Q: A tyrosine sits on one strand of the target, with a phenylalanine in the loop just beyond. The protein is a thiamine-binding protein domain-containing protein from Cellvibrionales, possibly a single domain of it, and the binder is a nanobody.

Target: MQVTIDVSMYPFDKEFKAPIKKFISKINLHKDLEIETFPTSTVVQGDYWEAMEAIKDTISLCNDPPEKAVYVLKVIPDYEAM

Starting binder: QVQLQESGGGLVQPGGSLRLSCAASGRILIDSLMSWFRQAPGKEREFVATALGLIPATFYADSVQGRFTVSRDNAKNTVYLQMNSLKPEDTAVYYCAISQYEEYEGLEYYWGQGTQVTVSS

A model of the two together, with the target as the first chain:
Amino acid sequence: MQVTIDVSMYPFDKEFKAPIKKFISKINLHKDLEIETFPTSTVVQGDYWEAMEAIKDTISLCNDPPEKAVYVLKVIPDYEAM
Amino acid sequence: QVQLQESGGGLVQPGGSLRLSCAASGRILIDSLMSWFRQAPGKEREFVATALGLIPATFYADSVQGRFTVSRDNAKNTVYLQMNSLKPEDTAVYYCAISQYEEYEGLEYYWGQGTQVTVSS
């Protein structure tokens, strides 16, 4: 199943840019997905299980050491935005 | 153009309570986070609590969990901080903040001027 996922990260830190840049850098290591970053979000497109696993792994990596943040995901099944 | 004004600070004895309010004006997005931060003398500004706009979810720093309650009124664009069981280490200037994504600028933080909370006998 193809999926498009829109991810927005809200760090609970006044120094919010570094955590967001870390997320962007790490999610882009997943070369089997189409990934594009916009001012308001990062869009991840590809196979559903691979996309969800990439997001799961990237959030886990970014929370080591712990980084308090909210991640908002909009998941669109059977859709290709890119 | 987002503007924030805190109120409700003051002097209180240890174990006491205070309620802070923060009124926001300007274009406040429903998916924004409305948060409280604090800054004690000689320390960096630190996270205290946040309230989401889209769902009634709240988050707290470990140091205030169970003692502080954040709440948000979307109709009034106002966030509150109920502070119970106050300790001397809660003494700080408390800042209201809104974080929201702007179309071309990305995530932006908007800050109030702060309100002083002093916990002393």
């Amino acid at each position: 199943m193809q999926v498009t996922i829109d991810v927005s990260m809200y760090p609970f830190d006044k120094e919010f840019k570094a955590p967001i840049k870390k997320f962007i850098s790490k999610i882009n290591l997943h070369k089997d997905l189409e990934i594009e970053t916009f001012p308001t979000s990062t869009v991840v497109q590809g196979d559903y299980w691979e996309a969800m696993e990439a997001i799961k792994d990237t959030i886990s990596l970014c929370n080591d050491p712990p980084e308090k943040a909210v991640y908002v995901l909009k998941v669109i099944p059977d859709y290709e935005a890119m | 153009q987002v503007q924030l004004q805190e109120s409700g600070g003051g002097l209180v004895q240890p174990g006491g309570s205070l309620r802070l309010s923060c009124a926001a004006s300007g274009r406040i997005l429903i998916d924004s986070l409305m948060s409280w931060f604090r800054q004690a003398p000689g320390k960096e500004r630190e996270f205290v609590a946040t309230a989401l706009g889209l769902i009634p979810a709240t988050f707290y720093a470990d140091s205030v969990q169970g003692r502080f309650t954040v709440s948000r009124d979307n109709a009034k664009n106002t966030v509150y901080l109920q502070m119970n069981s106050l300790k001397p280490e809660d003494t700080a200037v408390y800042y209201c903040a809104i974080s929201q994504y702007e179309e071309y600028e990305g995530l932006e933080y908007y800050w109030g001027q702060g309100t002083q909370v002093t916990v002393s006998s």

How should I read the results?

A: Every structure and outcome is computed, with no experiment to confirm it. Numbering runs sequentially along each chain, without an antibody scheme. Each trial changes the working design, meaning the best binder so far.

Q: What do L29S and D31E together do to affinity?

A: Predicted affinity increases, and this becomes the working design. The starting binder has no reliable placement on the target. Now E31, in CDR1, hydrogen-bonds to target Y10 and forms a salt bridge with target K74, while S29 makes no consistent contact. Glutamate's extra reach may help, but neither change is tested alone.

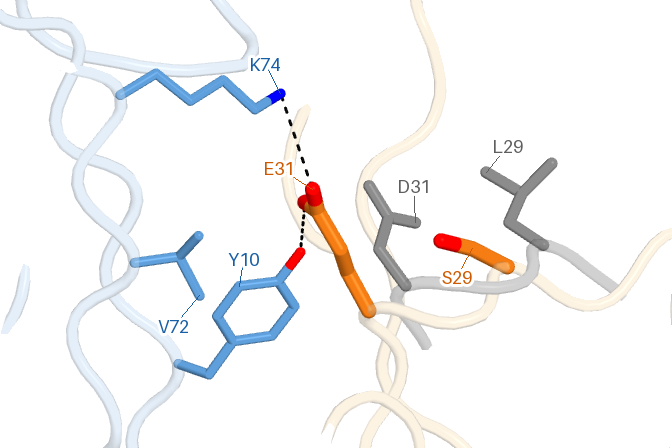
D31E and L29S near target Y10, V72 and K74, with old side chains gray, new ones orange and target residues blue. Each close-up shows one of several predicted models, with close polar atoms joined by dashes; some don't hold up in repeat predictions, and the text doesn't count them.

Q: Does pairing F59V with Y104F sacrifice binding strength?

A: Yes, predicted strength falls, and the binder has no convincing placement. F59 in CDR2 had rested against target F12, while Y104 in CDR3 only grazed target P39. Losing an aromatic partner for F12 is a plausible cause, though the pairing leaves that open.

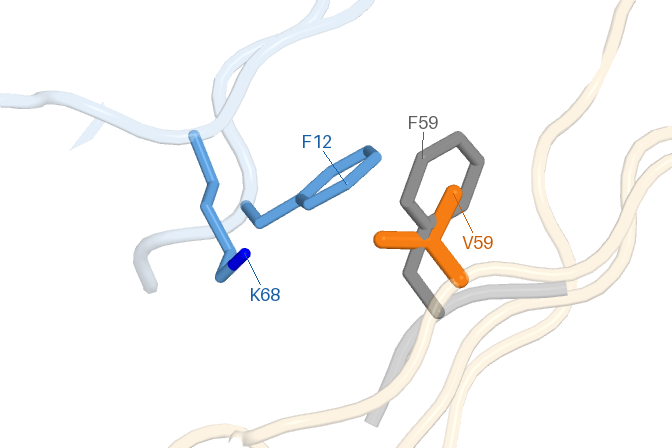
F59V with target F12 and K68.

Q: Is L33T beneficial, detrimental or neutral?

A: Strongly detrimental in the prediction. L33 in CDR1 nestles against target Y10, F12 and V70, and with threonine no dependable complex emerges. A shorter, more polar side chain probably fills this hydrophobic patch poorly.

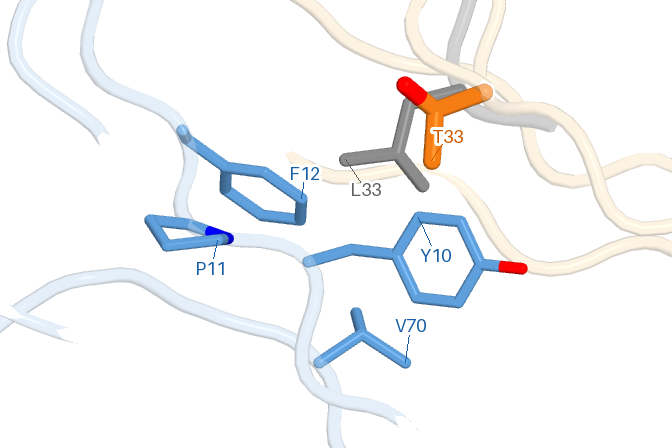
L33T with target Y10, P11, F12 and V70.

Q: Can the E108Q variant out-bind the working design?

A: No, it is predicted to tie, so E108 stays. Neither side chain holds a lasting contact with the target from this CDR3 position, which may be why the charge matters little.

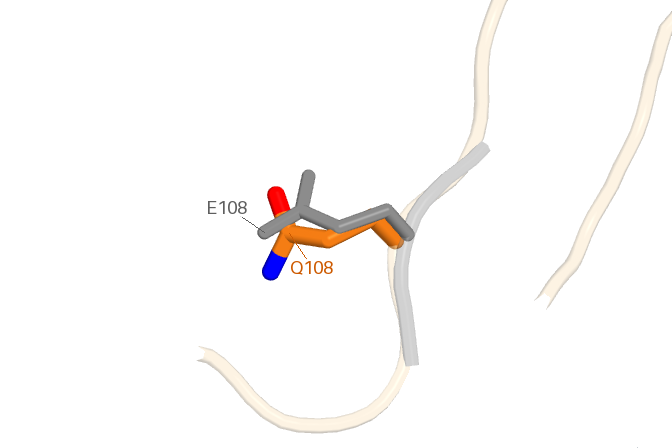
E108Q, with no target residue close enough to draw.

Q: How does a variant with E31Y and E103N fare?

A: It fares far worse in the model, with no trustworthy placement. Tyrosine cannot reproduce E31's salt bridge to target K74, while E103 only brushed target P39 and T40. That points toward position 31, without isolating it.

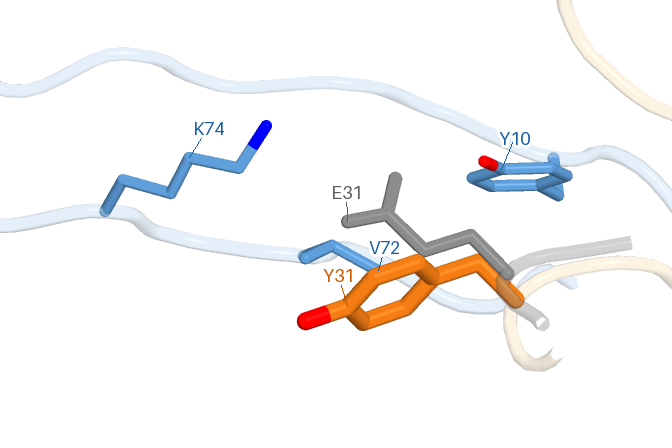
E31Y with target Y10, V72 and K74.

Q: Evaluate the effect of L33Y on affinity.

A: Predicted affinity drops sharply. Leucine's fit against target Y10, F12 and V70 gives way to an uncertain placement. Since smaller threonine also loses, the patch seems to need a particular size and shape.

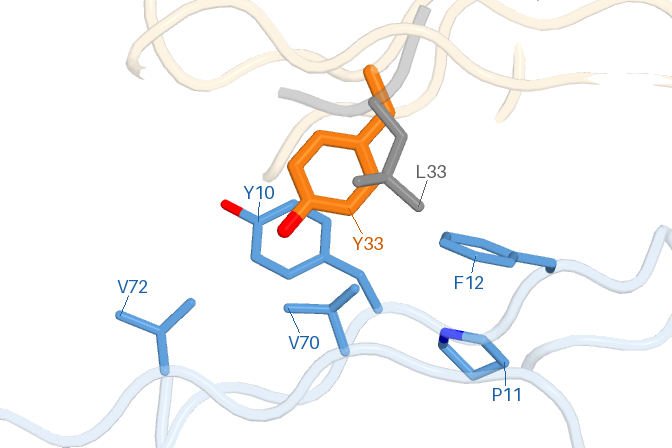
L33Y with target Y10, P11, F12, V70 and V72.

Q: Does Y109M cost any strength?

A: No, predicted strength improves greatly, and the working design now carries M109. In CDR3, Y109 hydrogen-bonded to the backbone of target P11 and F12 and lay against K14 and F16. Methionine keeps only the contacts with K14 and F16. Its flexible chain may settle there more comfortably, but the contacts alone do not explain the gain.

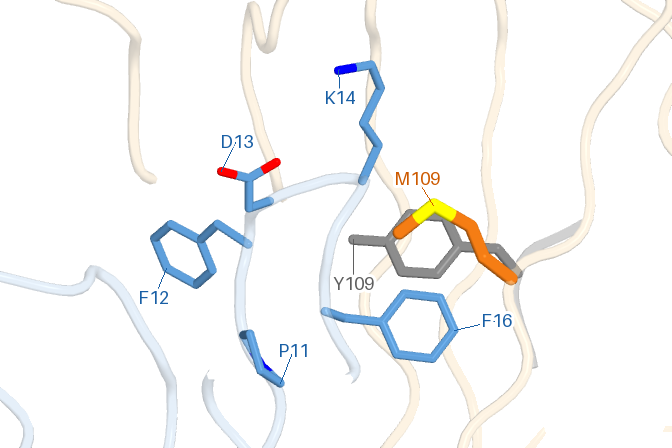
Y109M with target P11, F12, D13, K14 and F16.

Q: Which label suits Y101F: beneficial, detrimental or neutral?

A: Detrimental, by a large predicted margin. Either ring at this CDR3 position lies against target S8, M9, Y10 and T40, but phenylalanine loses the hydrogen bond to M9's backbone. A new bond from binder E31's backbone to target Y10 does not compensate. The tyrosine hydroxyl appears to anchor the ring to the strand.

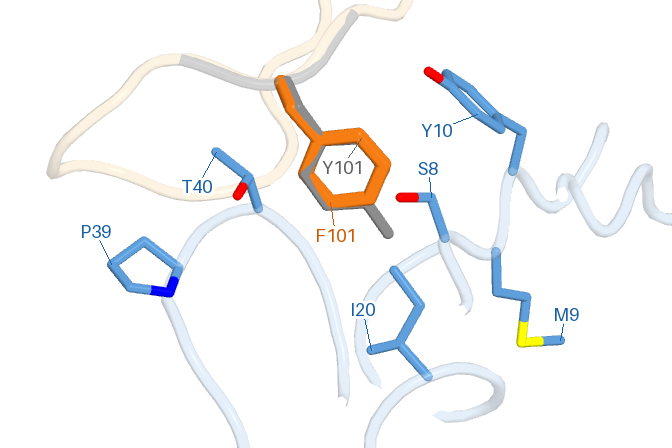
Y101F with target S8, M9, Y10 and T40.

Q: Can F59L with E108M beat the working design?

A: No, it falls far short in the prediction. L59 still touches target F12, and M108 loses the faint contact with target F16 that E108 has in the current complex. F12 may prefer an aromatic neighbor, but these small contact differences leave the size of the loss unexplained.

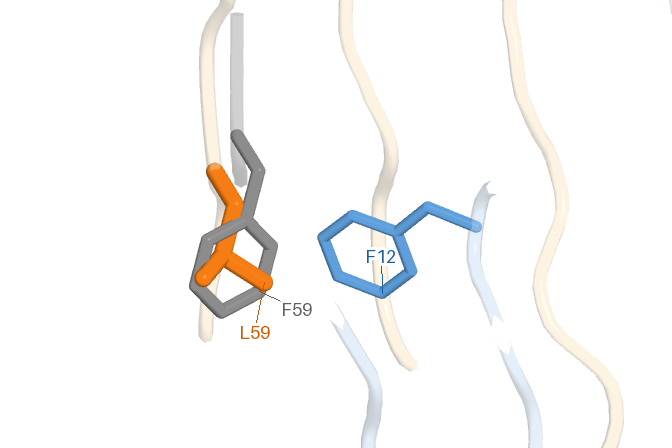
F59L with target F12.

Q: Briefly, how does Y104V compare?

A: It is predicted to fare about equally, and is not kept. Both tyrosine and valine merely skim target P39, so the ring seems dispensable.

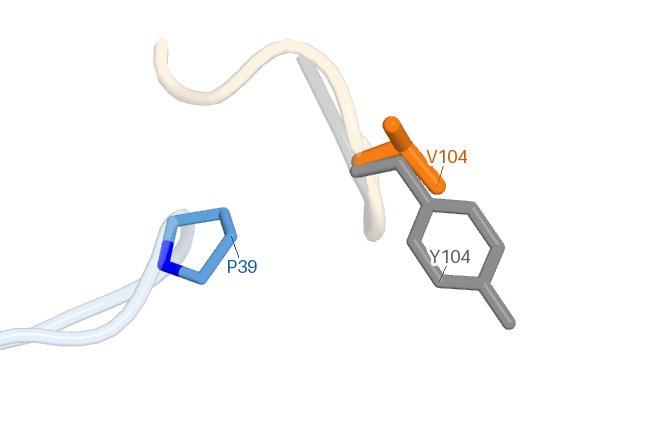
Y104V with target P39.

Q: What is the effect of S32W on affinity?

A: Computed affinity decreases steeply. Tryptophan touches target Y10 as lightly as serine does, and neighboring binder E31 loses its hydrogen bond to Y10. The added bulk may disturb CDR1 while offering little in return.

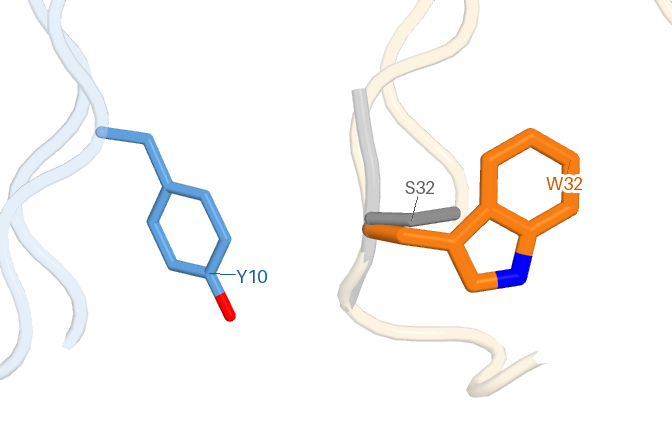
S32W with target Y10.

Q: Is strength sacrificed by L33R with G106R?

A: Yes, a great deal of predicted strength, and no reliable placement remains. In the working design, L33 sits against target Y10 and F12, and G106 just reaches target P39. A long, charged side chain probably suits those rings less than leucine does, though either arginine could be responsible.

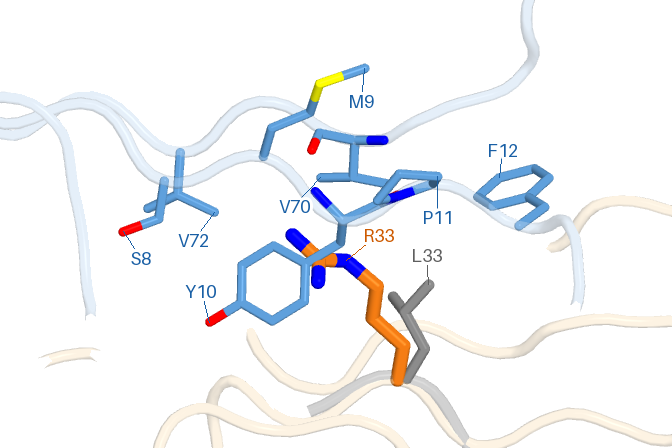
L33R, laid onto the earlier design's pose, with target Y10, F12 and V70.

Q: Choose a label for S99T with Y101S.

A: Detrimental, as modelled. T99 adds a slight touch on target P11 to the one on Y10. S101 only grazes target Y10 and T40, giving up tyrosine's broad contact and its bond to M9's backbone. That likely drives the loss, although the contacts do not explain why Y101F suffers more.

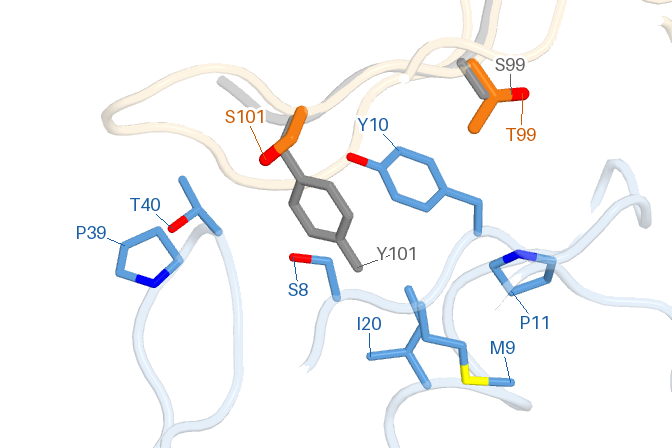
Y101S and S99T with target S8, M9, Y10, P11 and T40.

Q: Can L33E out-bind the working design?

A: No, it is predicted to fall well short, and its placement is unresolved. Glutamate would put a negative charge where leucine meets target Y10 and F12, and burying a charge against such rings is usually costly.

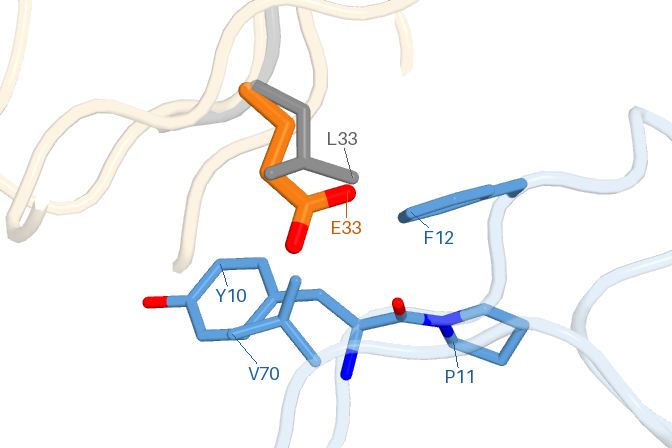
L33E, laid onto the earlier design's pose, with target Y10, P11, F12 and V70.

Q: How does E31M with Y101W fare against the target?

A: Much worse, by prediction, with no credible complex. Methionine cannot replace E31's polar links to target Y10 and K74, and tryptophan lacks the hydroxyl that Y101 offers target M9. Either could account for the result.

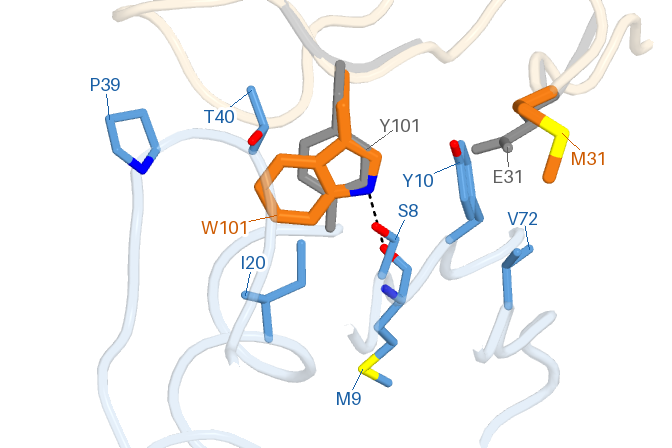
Y101W and E31M with target S8, M9, Y10, T40 and V72.

Q: Evaluate L52Y for its effect on affinity.

A: There is no discernible predicted effect, so L52 stays. This CDR2 position trades leucine's packing against target V70 for a light touch on V72. Binder E31 now bonds to target Y10 through its backbone instead of its side chain, and binder Y101 loses contact with target S8. The interface seems able to absorb these shifts.

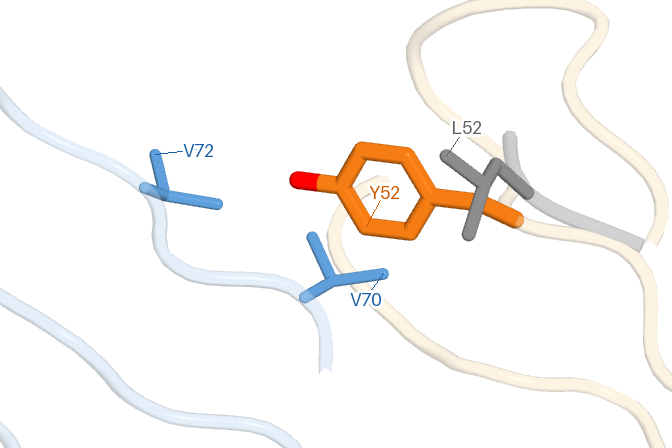
L52Y with target V70 and V72.

Q: Does L33F with Y101T give up binding strength?

A: Yes, predicted strength falls heavily, and the placement becomes unreliable. A rigid ring replaces the leucine against target Y10 and F12, while threonine is probably too short to span target S8, M9, Y10 and T40 as Y101 does. Their shares of the loss cannot be separated.

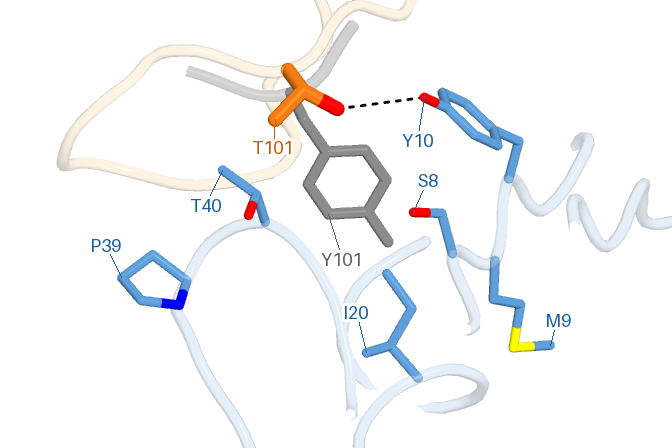
Y101T with target S8, M9, Y10 and T40.

Q: Which design is best overall?

A: The one carrying L29S, D31E and Y109M. It is predicted to bind far better than the start, with moderate confidence in its interface.

Final binder: QVQLQESGGGLVQPGGSLRLSCAASGRISIESLMSWFRQAPGKEREFVATALGLIPATFYADSVQGRFTVSRDNAKNTVYLQMNSLKPEDTAVYYCAISQYEEYEGLEMYWGQGTQVTVSS

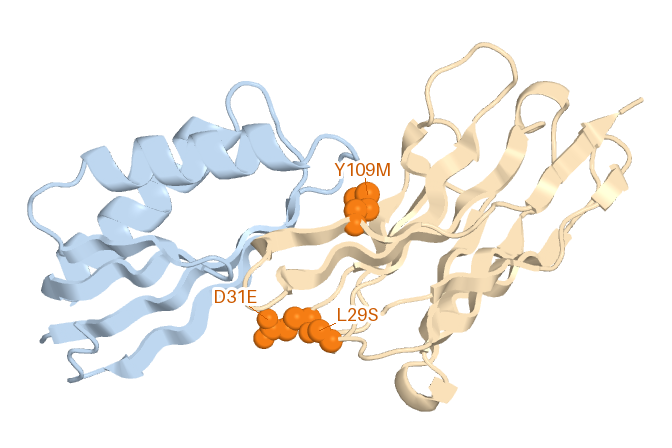
The whole final complex, with the target pale blue, the binder pale orange and side chains that differ from the start as orange spheres.

Q: What does this target want from a binder?

A: The predictions favor hydrophobic cover around target Y10 and F12, held by a few polar links. On the binder, that means leucine at 33 against both rings, tyrosine at 101 bonding to target M9's backbone, and glutamate at 31 reaching target Y10 and K74, though 31 is never changed alone. Methionine is favored over tyrosine at 109, beside target K14 and F16.

Binder F47, T50 and F59 also surround target F12, and F59 looks worth keeping. Binder L107 meets target Y10, F16 and I20, while binder R45 and W111 lie against target K14; these three are untested.

Binder positions 52, 104 and 108 each tolerate a change without predicted gain. The predictions argue against polar, charged or aromatic replacements at 33, tryptophan's bulk at 32, and removing either the hydroxyl or the ring at 101.